The target is a nitroreductase domain-containing protein from Pseudomonadota, possibly just one domain of it. Its binding site is a largely helical surface where alanines and a leucine lie between charged side chains, with loops at the edges.

Target sequence: MPRKWGAPHIDFTDSYVLPRTIRMPECSFLETLNARRTAVGGPLDLDDLSSLLWHSMLLRERKYDGRFGIPWESRSAPSGGGLHPIEVLCLSLGERERDGLYRGKDHALLKMHGGQRARALNTASVAELTGATAGTTLQFVADWSKLTACYENAESLLWRDSGALTACICLVAASLKLTAAPLGRIGTDILRAAGIREPFVGAGAVHVGKLNACIGSSC

Starting minibinder: SEEEDALLDALVEAGMSPEEVVDAIFAFHGIDDPELREFMLEFFKNLMAEGGGFDNEYFDKFVENYEGDIDDANAIINSLFNFRNLARR

Backbone model:
């Protein structure tokens, strides 16, 4: 039986539109595929974060005639039924950049009520999982109610979408000469600290940084 | 920062005690918060212990309940992990 879905509310205190001067990859697709590897790097500045999110998460198209009254979306990563239930919460390590929940429709970050606490939890988690103490974590924030409204086996679809998004982010990062490391965590505790409540759940994360070892190499 | 990296390198090379490392890091950040120091010293000792288990749930509870300046806590956390990274090299 289909379930009616209404977009759940997320409280935020402010929004910040990211820079629109987007850096373009200069490598061929096959060079990007060959260069991609799991790695950590240095601090990620706002322009690199903006370019990464633009290429991997920007909302390209939305149509309101989707399944079960849910809008269909087009983004870089594929998603089952065009649902795109996963957004990313950006959490910087070390010196703070602009943190927040990415909103792909207007290329902006939404400042969370509990963002500072989420950042502190994330700092320890990322350092323990990867050793990284710099860069920006993209914590996946999944709307569980969106999946359960359409599918009986929502968990399988969540993890397939998470995997597709992870790979997309990692390849975009490689194409921009950034580092990316998928994290071995679900991260619901990070969401709760930020003030992001049910029906949202963690769905993985990717830690992104500046590639510092690219001396004398081509793309 | 370069200044922090230089401090942490010096602390590692000198073989400072956990108390001395924590005190130097707090002084570097200009943070005077005895409750935070007490927690961070215990956290750091556990972080550096041989076999190195740190209960993430215990840490998460502190962060969730800490009523002081959470940005101060985050700065100390980041510095302690930077120290561990340098000490492991």
């Amino acid at each position: 039986m289909p379930r009616k879905w209404g977009a759940p509310h997320i409280d935020f205190t402010d929004s910040y539109v990211l820079p629109r001067t987007i850096r373009m990859p200069e490598c061929s697709f096959l060079e990007t595929l060959n260069a991609r590897r799991t790695a950590v790097g240095g601090p990620l500045d706002l322009d690199d974060l903006s370019s990464l999110l633009w290429h991997s998460m920007l909302l390209r198209e939305r149509k309101y005639d989707g399944r079960f009254g849910i809008p269909w979306e087009s983004r870089s990563a594929p998603s089952g039924g065009g649902l795109h239930p996963i957004e990313v919460l950006c959490l910087s390590l070390g010196e703070r950049e602009r943190d927040g929940l990415y909103r792909g429709k207007d290329h902006a970050l939404l400042k969370m009520h509990g963002g500072q606490r989420a950042r502190a939890l994330n700092t320890a988690s990322v350092a323990e999982l990867t050793g990284a103490t710099a860069g920006t974590t993209l914590q996946f924030v999944a709307d569980w109610s969106k999946l359960t409204a359409c599918y009986e086996n929502a968990e399988s679809l969540l993890w397939r979408d998470s995997g597709a998004l992870t790979a997309c982010i990692c390849l975009v990062a490689a194409s921009l000469k950034l580092t990316a490391a998928p994290l071995g965590r679900i991260g619901t505790d990070i969401l709760r600290a930020a003030g992001i409540r049910e029906p949202f759940v963690g769905a993985g994360a990717v830690h992104v940084g500046k590639l510092n070892a690219c001396i004398g190499s081509s793309c | 920062s370069e200044e922090e990296d230089a401090l942490l390198d010096a602390l590692v090379e000198a073989g400072m005690s956990p108390e001395e490392v924590v005190d130097a890091i707090f002084a570097f950040h200009g943070i005077d918060d005895p409750e935070l120091r007490e927690f961070m010293l215990e956290f750091f000792k556990n972080l550096m212990a041989e076999g190195g288990g740190f209960d993430n749930e215990y840490f998460d509870k502190f962060v969730e309940n800490y009523e002081g300046d959470i940005d101060d806590a985050n700065a100390i956390i980041n510095s302690l992990f930077n120290f561990r990274n340098l000490a492991r090299r």

Every statement about binding here comes from a computed assessment of a modelled structure, and nothing was measured. The binder has 89 residues, so all higher residue numbers below belong to the target.

In the starting model, binder helix 4 lay against the target's R117, L121 and A124, while helix 5 ran from Q116 to the loop holding G131 and T133. Each variant was compared with the parent sequence, the best design up to that point, and its mutations were kept only if it ranked higher.

With F81Y and N82S combined as F81→Y + N82→S, the binder was predicted to be a far looser partner. In helix 5, F81 had rested on the target's A124 and A127, and N82 had hydrogen-bonded to T133. The variant could not be placed reliably. A hydroxyl may be unwelcome against alanines, or serine too short for T133, but the two effects could not be separated.

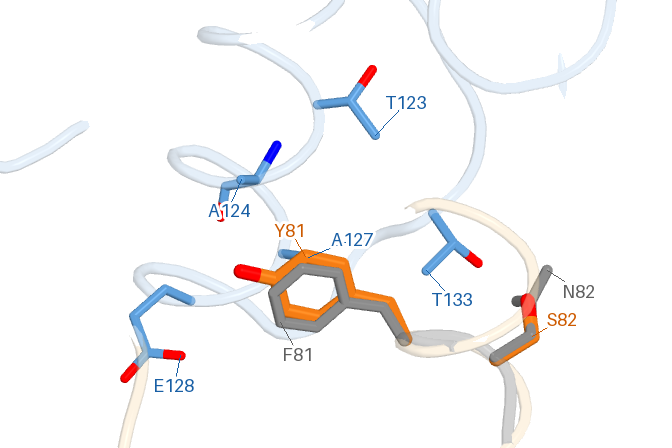
F81→Y + N82→S overlaid on the parent pose near A124, A127 and T133, with old side chains gray, new ones orange and target residues blue. Dashes in these pictures mark polar contacts in a single prediction; the text goes by what most predictions agree on, which may be fewer bonds.

For F54→Y, predicted affinity fell sharply. This binder loop residue had no consistent target contact, and the variant had no dependable pose, so the contacts do not explain the loss.

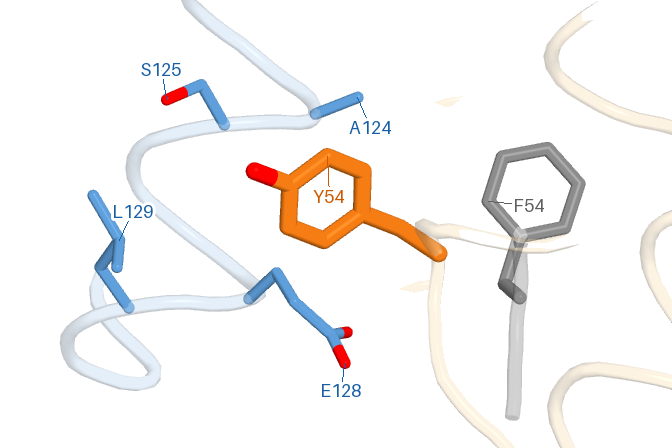
F54→Y overlaid on the parent pose near the target's A124, S125 and E128.

The computed verdict on N85→R was strongly detrimental. N85 in helix 5 had hydrogen-bonded to the target backbone at G131, and no convincing complex emerged with arginine. A short amide probably fits this loop better than a long, charged side chain.

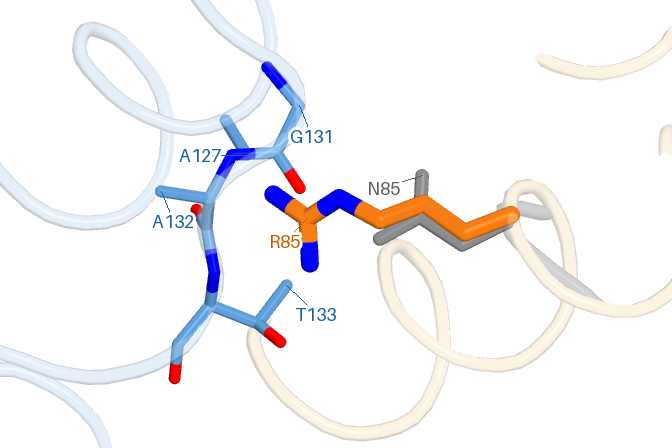
N85→R on the parent pose, beside the target's G131 and T133.

Introducing F81→V gave much looser modelled binding, with no settled placement. Valine is hydrophobic too, but it likely lacks the reach to cover both A124 and A127 as the ring had.

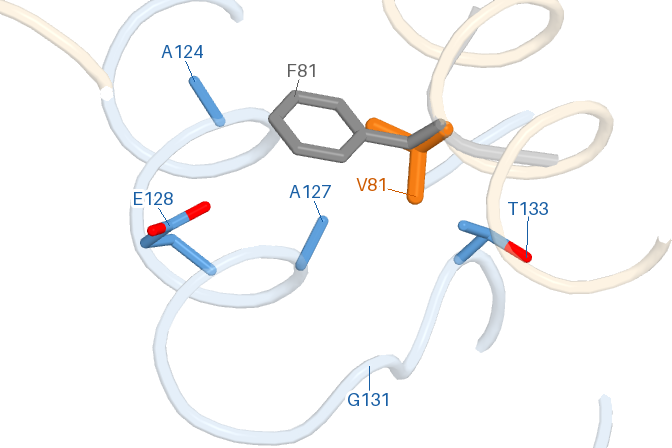
F81→V on the parent pose, facing the target's A124 and A127.

One would expect N74→I to bind about as tightly as the parent sequence. In helix 5, asparagine had touched A120 and hydrogen-bonded to T123. Isoleucine kept A120 and reached R119 but lost T123, and the backbone hydrogen bonds linking binder V63 and Y66 to R117 disappeared. New packing may have offset the lost bonds.

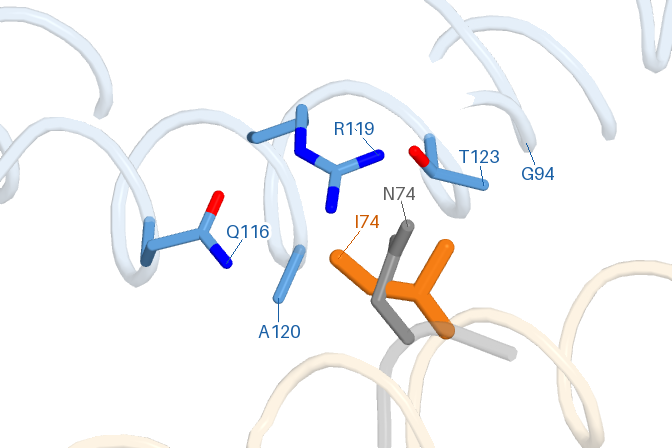
N74→I with the target's R119, A120 and T123.

In brief, the prediction for I70→R + I77→V was much worse. These helix 5 isoleucines had covered the target helix, I70 at Q116, R117 and A120, and I77 at T123 and A124. No reliable pose remained. Arginine might be repelled by R117, and valine offers less packing surface, so either could have contributed.

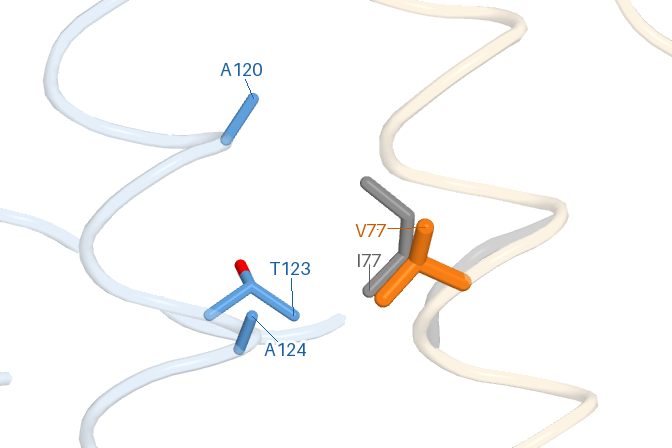
I77→V from this pair, overlaid on the parent pose near the target's T123 and A124.

With F59→L + V63→K in helix 4, the target was predicted to find the binder a far looser partner. F59 had leaned on L121 and A124, and V63 on R117 and L121. The variant's position was uncertain. A lysine beside the positive R117 is a plausible cause, though this pair did not isolate it.

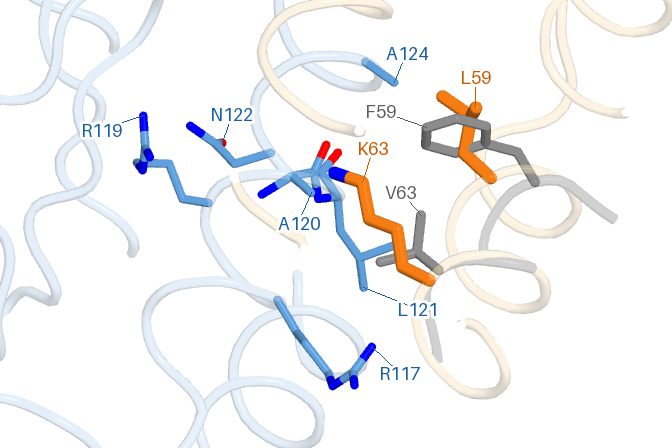
F59→L + V63→K on the parent pose near the target's R117, L121 and A124.

For N74→T, predicted affinity rose greatly, and the variant became the parent sequence. Threonine gave up the hydrogen bond to T123 but packed against R119, A120 and T123 together, while binder D71 gained a salt bridge to R96. Its compact branched shape may fit where the larger isoleucine had lost touch with T123.

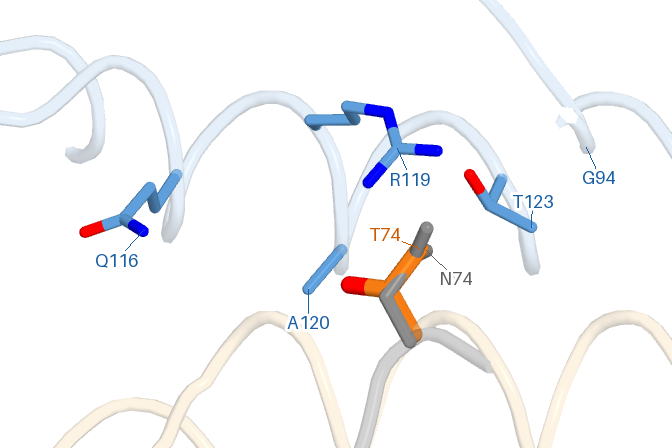
N74→T among the target's R119, A120 and T123.

Tried on this new parent sequence, F54→Y again drew a strongly detrimental computed verdict. F54 now lay against A124 and E128, whereas the tyrosine variant found no trustworthy pose. The added hydroxyl may have been hard to accommodate in this background.

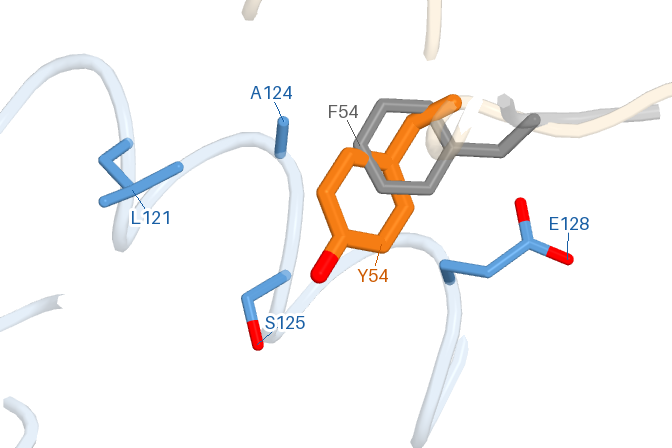
F54→Y beside the target's A124 and E128.

Introducing R84→M led to far looser predicted binding. R84 in helix 5 had formed a salt bridge with E128, and the variant could not be docked with confidence. Methionine is long but neutral, which suggests that the charge mattered.

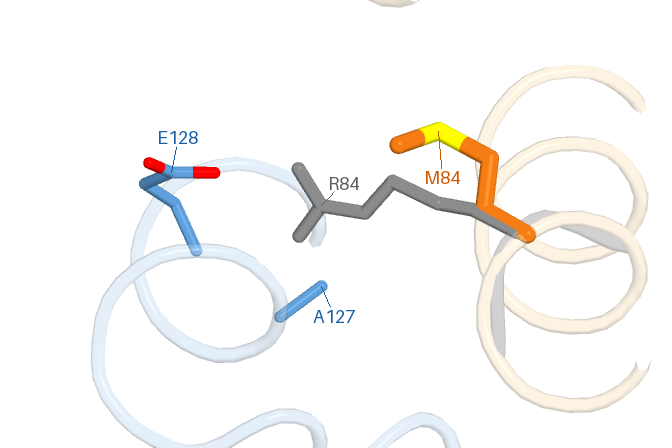
R84→M overlaid on the parent pose near the target's A127 and E128.

One would expect V63→Y + I70→Y to bind more weakly than the parent sequence. Both tyrosines kept their predecessors' packing partners, but position 63 lost its backbone hydrogen bond to R117, and binder F59 lost contact with A120. The bulky rings may have shifted helix 4, at a cost that new contacts from N56 and D60 did not repay.

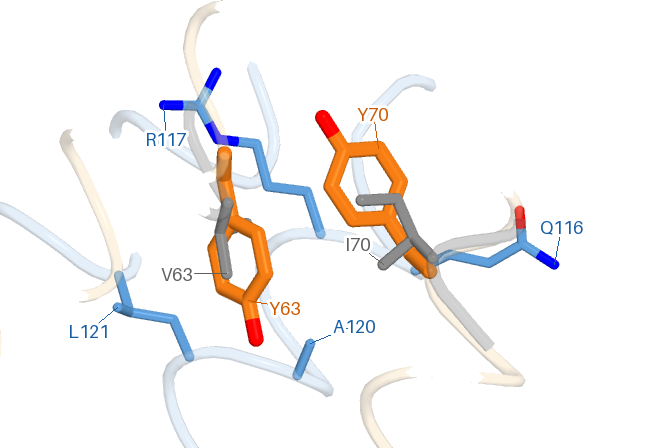
V63→Y + I70→Y against the target's Q116, R117, A120 and L121.

The short summary of F54→N was a much worse prediction. The ring had rested on A124 and E128, and asparagine left no credible pose. A small polar amide probably cannot replace that broad packing surface.

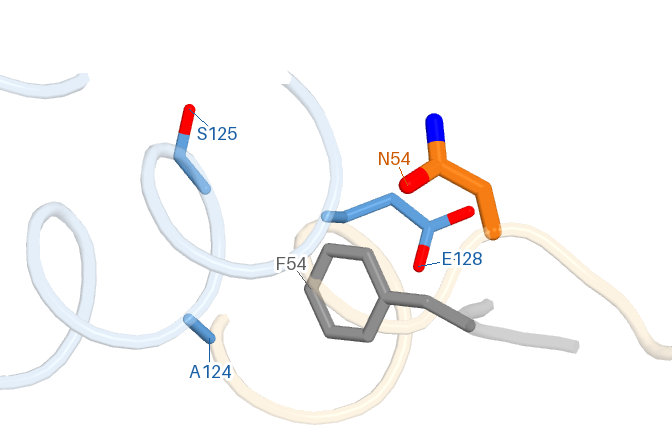
F54→N on the parent pose near the target's A124, S125 and E128.

With F59→L alone, the binder was predicted to be a tighter partner, and the mutation was kept. Leucine touched only L121, where phenylalanine had also reached A120 and A124, and binder V63 lost some contacts too. However, N56 gained a hydrogen bond to D189, D60 a salt bridge to R117, and E64 packing against R117. The smaller side chain may have let helix 4 resettle. This also points to lysine as the trouble in F59→L + V63→K, although the parent sequence differed then.

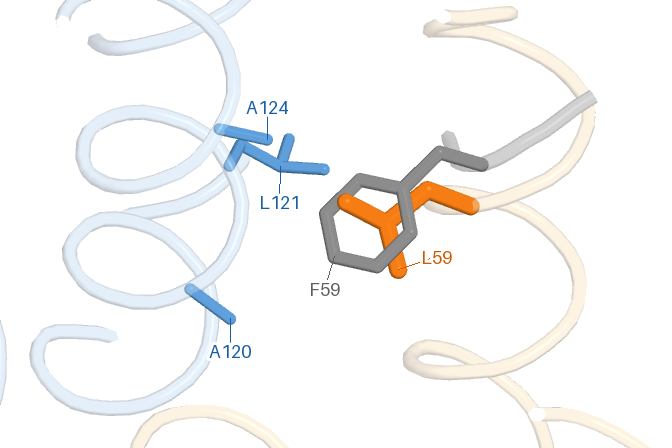
F59→L with the target's A120, L121 and A124.

For D60→V + N82→K, predicted affinity rose, and both mutations joined the parent sequence. V60 gave up the salt bridge to R117 but stayed on L121, while K82 stayed against T133 without the hydrogen bond. Binder V63 and Y66 regained their backbone hydrogen bonds to R117, and V63 returned to L121. Valine is a natural neighbor for leucine, but the credit belongs to the pair.

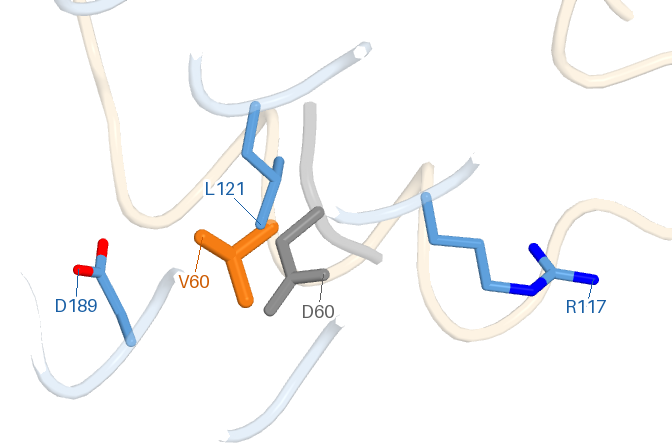
D60→V from this pair, with the target's R117, L121 and D189.

The computed verdict on F81→V + N85→H was heavily detrimental. F81 had spanned A124, A127 and E128, but valine reached only A127. Histidine merely grazed G131, where asparagine had made a hydrogen bond. Both losses echoed the earlier single mutations at these positions, so both may have contributed.

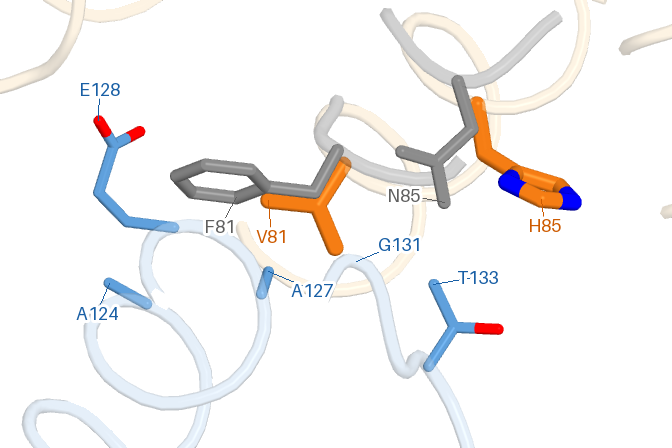
F81→V + N85→H near the target's A124, A127, E128 and G131.

Introducing F54→Y + N78→L left modelled binding roughly steady, and the parent sequence was retained. Y54 sat on A124 and E128 as phenylalanine had. In helix 5, L78 traded a hydrogen bond to the T133 backbone for packing against T123 and T133. Leucine may have compensated for tyrosine, or this parent sequence may have tolerated the hydroxyl better.

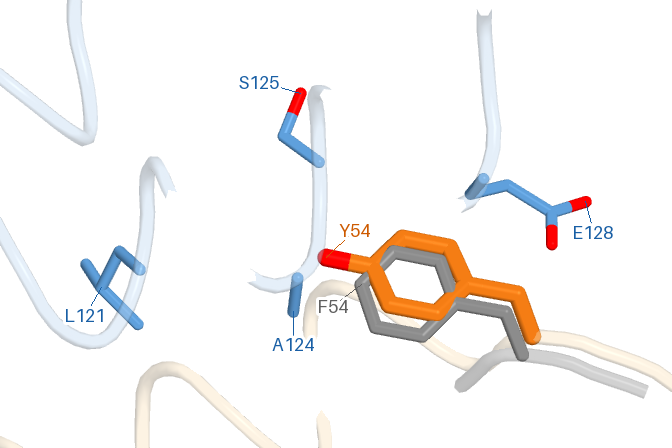
F54→Y from this pair, beside the target's A124 and E128.

One would expect T74→V + N85→Y to bind far more weakly. Valine, close to threonine in shape but lacking its hydroxyl, kept R119 and A120 and lost T123. Tyrosine only brushed G131, without the hydrogen bond. Given the other results at position 85, valine cannot be assigned the loss on its own.

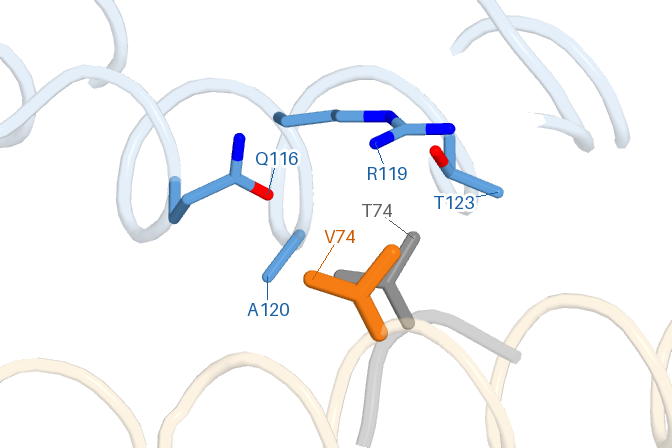
T74→V from this pair, with the target's R119, A120 and T123.

In a word, the prediction for D71→L + I77→V was worse. D71 in helix 5 had formed salt bridges with R96 and R119 and a hydrogen bond with Q116, and leucine kept only the packing against Q116. V77 still touched T123 and A124. The lost charge pairing seems the likelier cause, although I77→V was never tested alone.

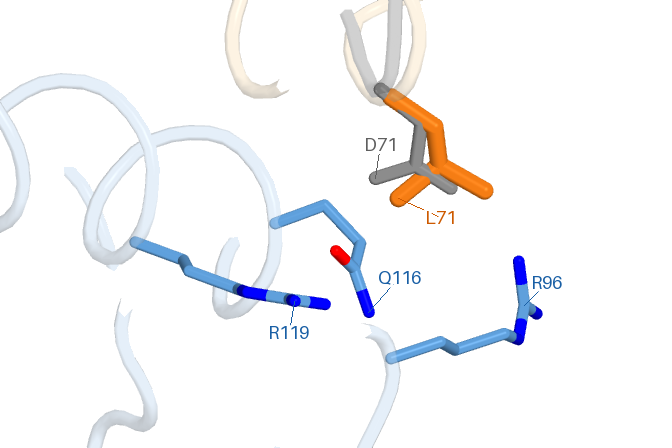
D71→L from this pair, with the target's R96, Q116 and R119.

The best design of the series carried F59→L + D60→V + N74→T + N82→K. Its interface was modelled with confidence, and its predicted binding was far better than that of the starting design.

Final sequence: SEEEDALLDALVEAGMSPEEVVDAIFAFHGIDDPELREFMLEFFKNLMAEGGGFDNEYLVKFVENYEGDIDDATAIINSLFKFRNLARR

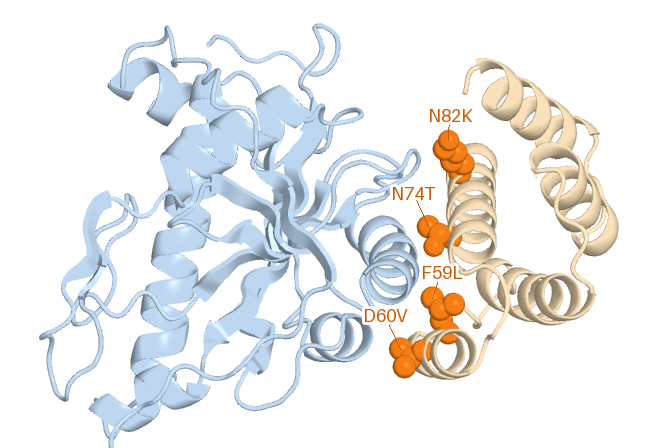
The final complex, with the target pale blue, the binder pale orange and side chains that differ from the start as orange spheres.

The predictions favor a binder that covers the target helix from R117 to A124 with modestly sized, mostly hydrophobic side chains: L59, V60 and V63 around L121, and I70, T74 and I77 along helix 5. Threonine at 74 and leucine at 59 have the clearest individual support, while V60 and K82 were favored as a pair. Farther along, the surface around A124, A127 and E128 appears to want aromatic rings, with phenylalanine the safest choice at binder positions 54 and 81.

Around that core, the models favor matched polar partners: an acid at 71 for the target's R96 and R119, arginine at 84 for E128, and asparagine at 85 for the G131 backbone. They argue against shrinking either phenylalanine, neutralizing 84 or enlarging 85. On the evidence of paired mutations, they also disfavor removing the charge at 71 and placing positive or bulky residues at 63 and 70, next to the target's R117.